# Swapping residues in a nanobody against a response regulator receiver domain

The target is a response regulator receiver domain-containing protein from Mangrovibacterium.

Target sequence: MISTVIIDDDPVARKLMISILKQNFENIAIVGSAENITNGKEMIEKHDPDLVFLDVEMPDGTGFDLLDSLEGRRFKLAMVSSETAYSETAFSYAAQQFLPKPVRVCDVKRFVYEIILKREQRYVFE

Starting nanobody, numbered sequentially along the chain: QVQLVETGGGLVQPGGSLRLSCTASGFTFSDDDPTWYRQAPGKQRELVAVILGDGDYTNYTDSVRGRFTISRDNTKNMVYLQMNSLKPEDTAVYYCNVNNSGSWGQGTQVTVSS

Every structure and change in binding here is computed, not measured.

1. The binder's D32 (CDR1), G53 and G55 (both CDR2) make no steady target contact. Is D32S with G53A and G55D an upgrade or a downgrade? Result: a predicted upgrade, and the new baseline. D55 forms a salt bridge with the target's R110, and binder D54 settles against target C106, while binder D62 and N100 lose contacts. The new charge pair is the likeliest help, though three swaps share the credit.

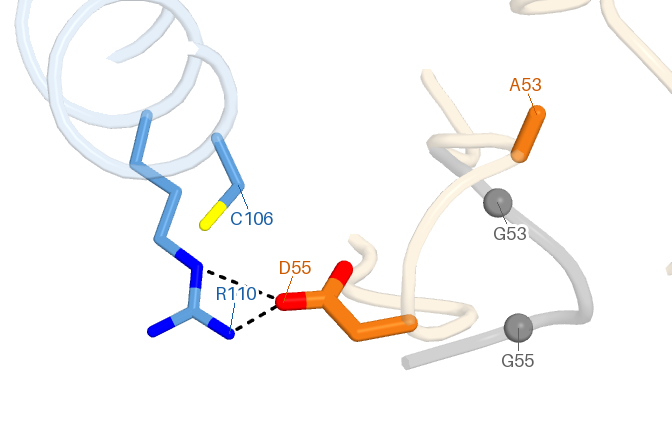
G55D and G53A near target C106 and R110, with the old binder laid onto the new pose (old side chains gray, new orange, target blue). These views use one predicted model apiece and draw its polar contacts as dashes; the text goes by what most predictions agree on, which may be fewer bonds.

2. Binder P34 (CDR1) has no steady contact, and N99 (CDR3) only grazes target N24, F25, E26 and Y113. How would P34M with N99I fare? Result: likely better, and both swaps carry forward. I99 packs against N24, F25 and E26, and binder N100 gains a backbone hydrogen bond to E26. M34 makes no steady contact, so a snugger hydrophobic fit at 99 is the more visible explanation.

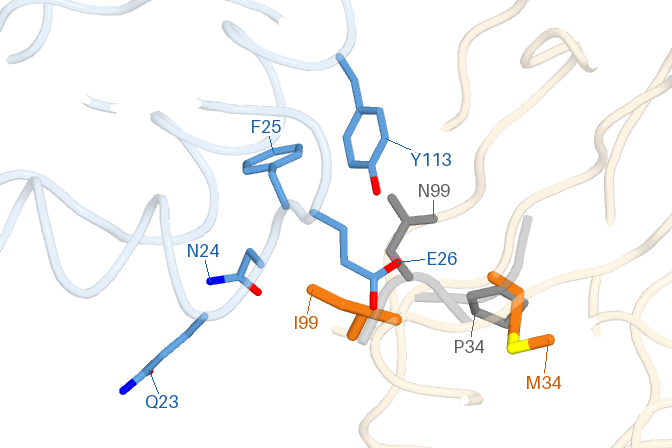
N99I and P34M, with target Q23 to E26 and Y113.

3. Binder L52 (CDR2) rests on target K109 and Y113, and N100 has its backbone bond to E26. Do L52Y and N100F make the binder less sticky? Result: yes, far less, by prediction. No reliable pose emerges. Tyrosine may be too bulky for the leucine's spot, but this pair cannot separate the two swaps.

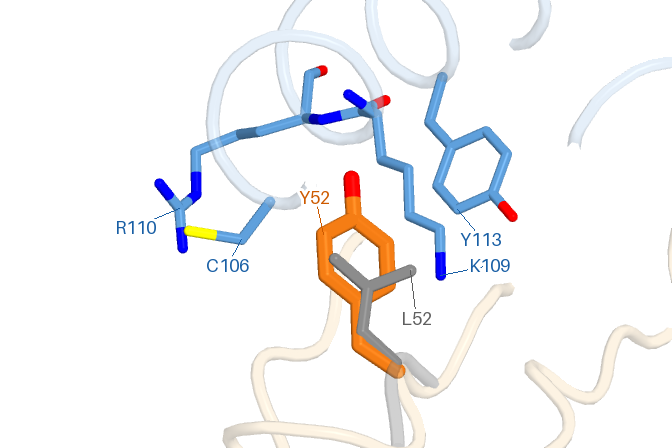
L52Y, with target C106, K109, R110 and Y113.

4. Binder V50 (CDR2) touches target Y113, D55 pairs with R110, and I99 lies against N24 to E26. Quick check on V50I, D55W and I99L: gain, loss or wash? Result: a large predicted loss. The binding geometry is uncertain. Tryptophan cannot form the salt bridge, and the two subtler swaps may also disturb the fit.

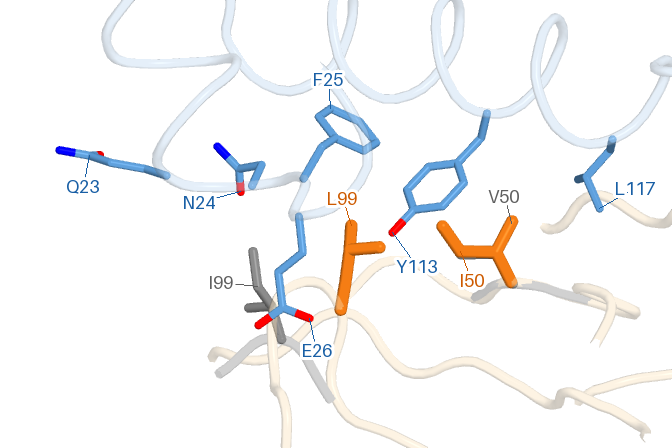
I99L and V50I laid onto the baseline pose, near target Q23 to E26, Y113 and L117.

5. Binder D33 (CDR1) makes a salt bridge with target K109, while I99 covers N24 to E26. Is D33E with I99H an upgrade or a downgrade? Result: a steep predicted downgrade. E33 keeps the bridge and both new residues hydrogen-bond to target Y113, but the pose shifts. Binder L47 leaves target I116, and N100 loses its bond to E26. The new polar contacts apparently do not repay the disturbed fit.

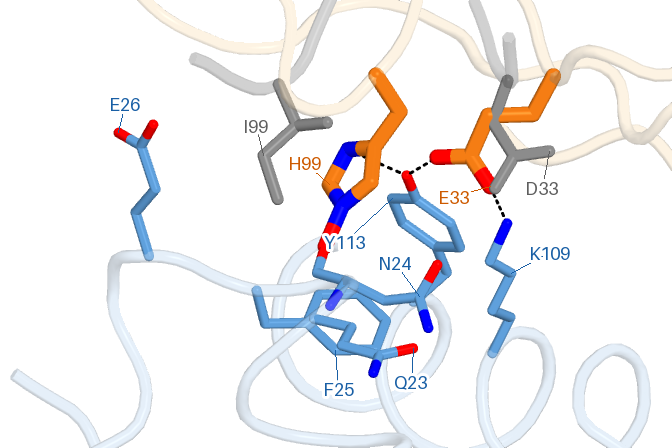
I99H and D33E, with target Q23 to E26, K109 and Y113.

6. Binder S32 and M34 have no steady target partners, whereas I99 has the N24 to E26 patch. How would S32D, M34A and I99N compare with the baseline? Result: likely worse. N99 only brushes N24, and the neighboring backbone bond to E26 disappears. This fits a need for hydrophobic packing at 99, though the CDR1 swaps could matter indirectly.

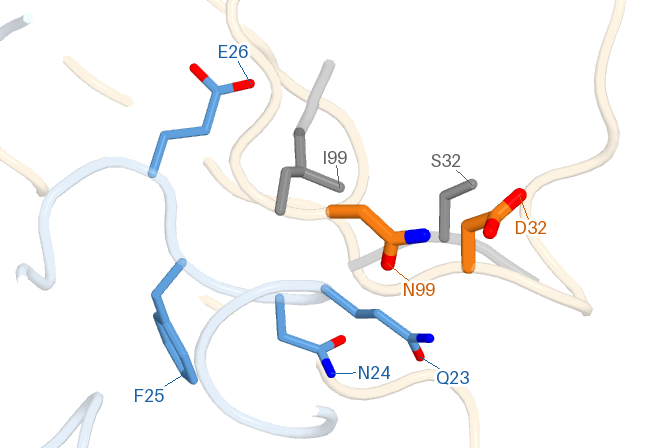
I99N and S32D, with target Q23 to E26.

7. Binder N59 (CDR2) hydrogen-bonds to target E114 and leans on L117, and I99 spans N24 to E26. With N59S and I99V, does the grip loosen? Result: yes, the predicted grip is weaker. S59 keeps the hydrogen bond but loses L117, and V99 packs only on N24. Both side chains are probably too short to cover the same surface.

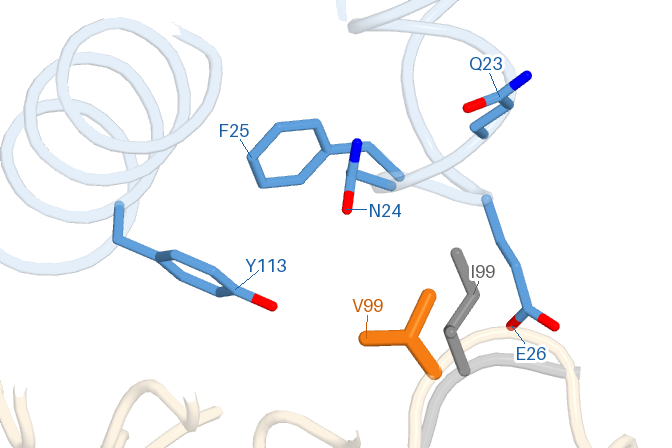
I99V, with target Q23 to E26 and Y113.

8. Binder D55 pairs with target R110, and N59 contacts E114 and L117. D55G plus N59D: gain, loss or wash? Result: a heavy predicted loss. The salt bridge vanishes, and D59 keeps L117 but no longer bonds to E114. The variant gives up an attraction and probably adds a repulsion by placing one acid near another.

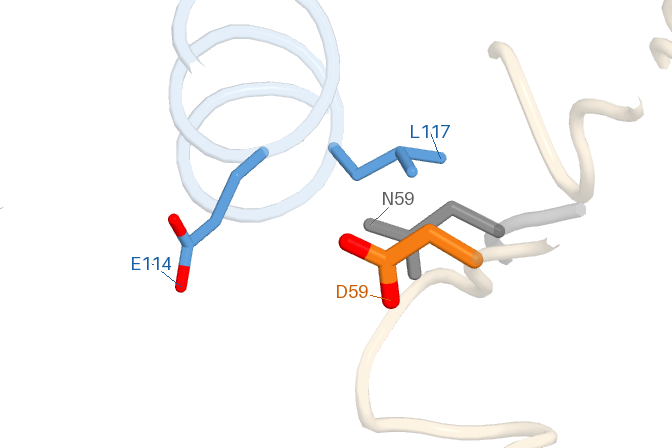
N59D, with target E114 and L117.

9. Binder V50 sits on target Y113, and I99 on N24 to E26. Is V50P with I99F an upgrade or a downgrade? Result: a predicted downgrade. P50 additionally reaches target L117 and F99 reaches Q23, but the pose moves. The added contacts do not explain the decline. Proline may strain its strand, or the ring may be too large.

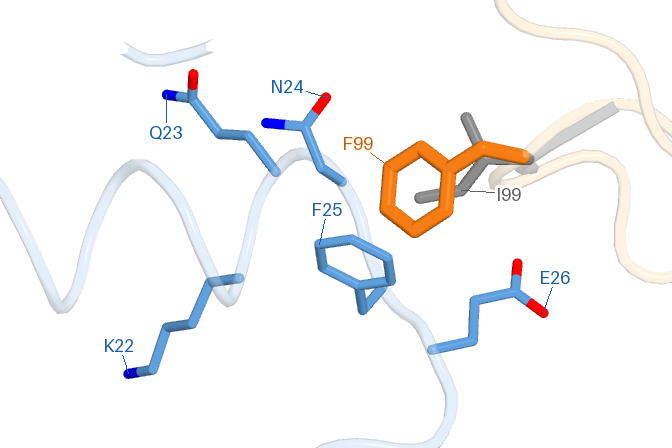
I99F, with target K22 to E26.

10. Binder N59 touches target E114 and L117, and N100 bonds to E26 through its backbone. How would N59Q with N100H fare? Result: likely on par, so the baseline stays. H100 adds packing on E26 and hydrogen bonds to E26 and the Q23 backbone. Meanwhile Q59 loses E114, and binder L47 loses target I116. The gains and losses may simply cancel.

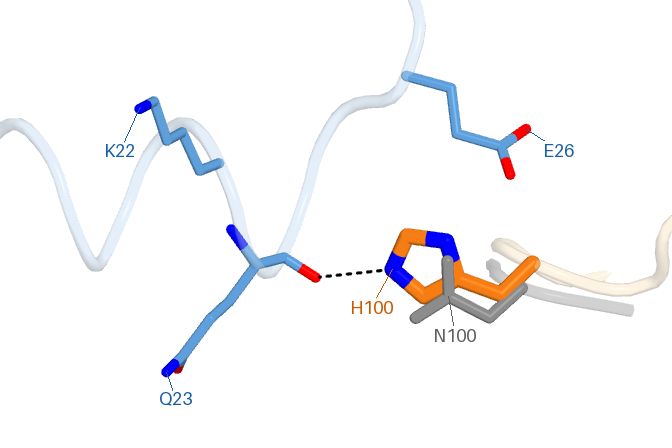
N100H, with target K22, Q23 and E26.

11. In CDR2, D54 now just grazes target C106, and Y57 lies against R110. Do D54F and Y57F make the binder less sticky? Result: yes, according to the prediction. F57 still packs on R110, and F54 finds no steady partner. The contacts say little about why, though replacing an acid with an exposed greasy ring could be costly.

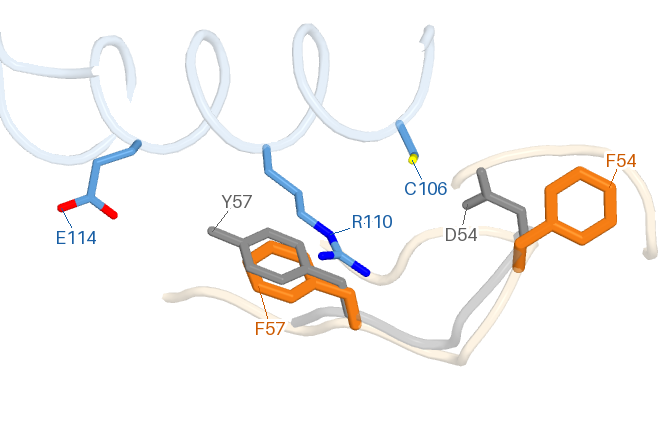
Y57F and D54F, with target C106, R110 and E114.

12. Again the binder starts with D54 near target C106 and Y57 on R110. D54N plus Y57R: gain, loss or wash? Result: a major predicted loss. No dependable pose is found. Removing an acid and adding an arginine plausibly sets this loop against the positive charge of R110.

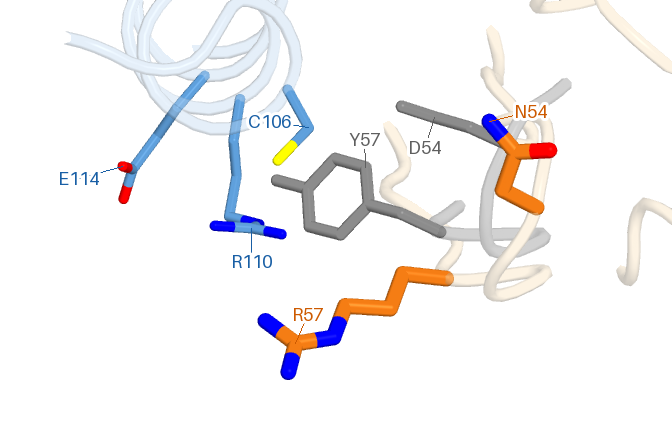
Y57R and D54N, with target C106, R110 and E114.

13. Binder M34 has no steady contact, D55 bridges to target R110, and I99 packs on N24 to E26. Is reverting them with M34P, D55G and I99N an upgrade or a downgrade? Result: a predicted downgrade. The pose shifts, the salt bridge goes, and N99 makes only glancing contacts. Hydrogen bonds to target E114 and E26 also disappear, supporting the idea that D55 and I99 help seat the binder.

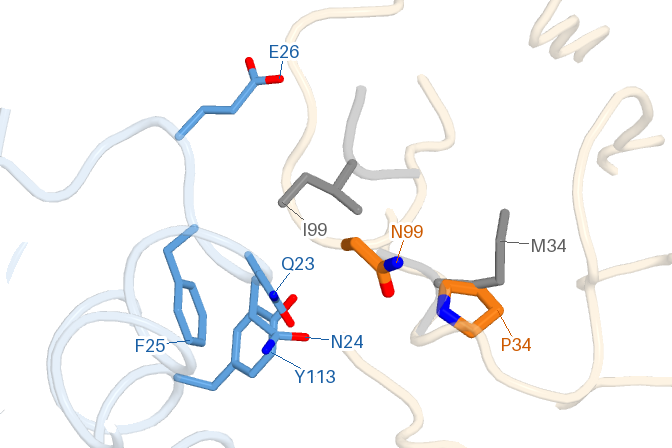
I99N and M34P, with target Q23 to E26 and Y113.

14. Binder L52 packs against target K109 and Y113, close to the bridge from D55 to R110. How would L52A with D55G fare? Result: likely far worse. The variant has no trustworthy pose. Trimming both side chains presumably removes too much of CDR2's hold on this helix.

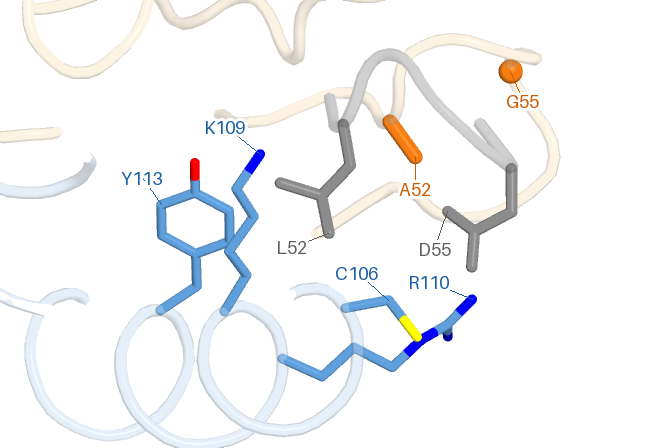
L52A and D55G, with target C106, K109, R110 and Y113.

15. Binder D33 pairs with target K109, Y57 rests on R110, and N100 bonds to E26. With D33L, Y57F and N100E, is the binder less sticky? Result: yes, much less, as modelled. Its placement is unresolved. Leucine cannot keep the salt bridge, and E100 would bring a negative charge near E26, so either could be responsible.

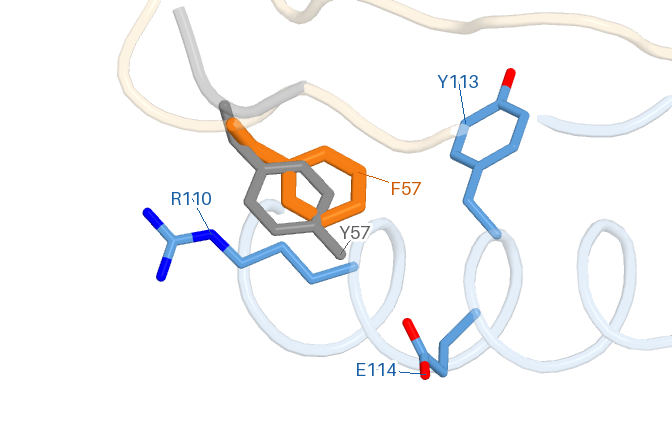
Y57F laid onto the baseline pose, near target R110, Y113 and E114.

16. Binder Y57 packs on target R110, and N100 holds E26 by a backbone bond. Y57W plus N100F: gain, loss or wash? Result: a predicted gain, making this the baseline. W57 reaches both R110 and Y113, while F100 keeps the backbone bond and packs on Q23 and E26. Larger rings probably cover more target surface, though neither swap is tested alone. This also points to L52Y as the trouble in variant 3.

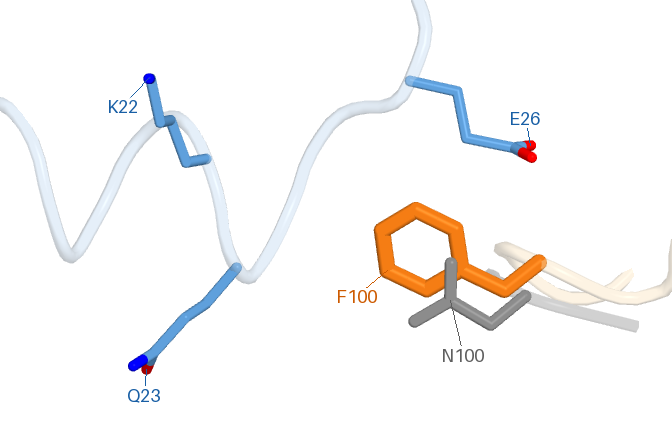
N100F, with target K22, Q23 and E26.

17. Binder T35 (CDR1) lightly touches target Y113, and F100 lies against Q23 and E26. Is T35W with F100V an upgrade or a downgrade? Result: a large predicted downgrade. W35 packs on and hydrogen-bonds to Y113, but binder L47 loses Y113 and I116, and V100 has no steady contact. Tryptophan may crowd out the framework, while valine seems too small to replace the ring.

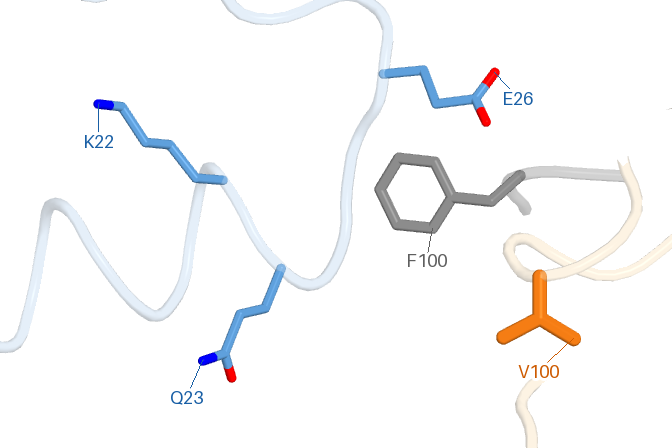
F100V, with target K22, Q23 and E26.

The best design is variant 16, which carries D32S, P34M, G53A, G55D, Y57W, N99I and N100F. It has a confidently modelled interface and is predicted to bind far better than the start.

Final sequence: QVQLVETGGGLVQPGGSLRLSCTASGFTFSDSDMTWYRQAPGKQRELVAVILADDDWTNYTDSVRGRFTISRDNTKNMVYLQMNSLKPEDTAVYYCNVIFSGSWGQGTQVTVSS

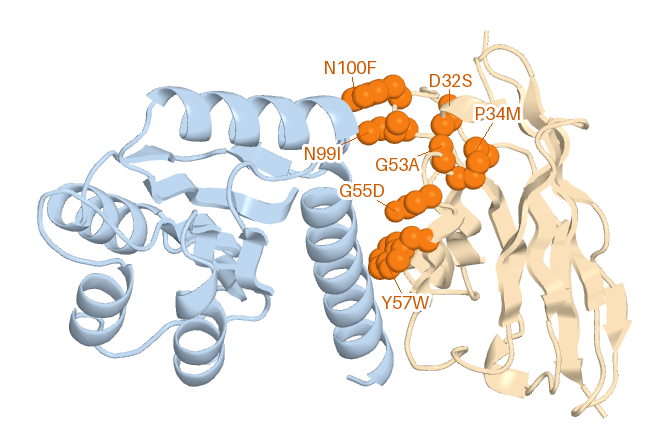
The whole final complex, with the target pale blue, the binder pale orange and the changed side chains as orange spheres.

So what does this target want? Along its helix, the predictions favor aspartates at binder positions 33 and 55, paired with target K109 and R110. Around target Y113, they favor medium hydrophobic side chains at L47, V50 and L52, with a large aromatic at 57 spanning R110 and Y113. Binder L47 also covers target I116 and L117, and a neutral N59 packs on L117. At the target's Q23 to E26 patch, they favor isoleucine at 99 and a ring such as phenylalanine at 100, with a backbone bond to E26.

Because the swaps came in groups, the warnings are inferences. The predictions disfavor removing either salt bridge, placing like charges near target R110, E114 or E26, adding bulk at binder 35, resizing L52, and trading I99 for something smaller, more polar or bulkier. Extra contacts seem to pay only when the existing fit survives.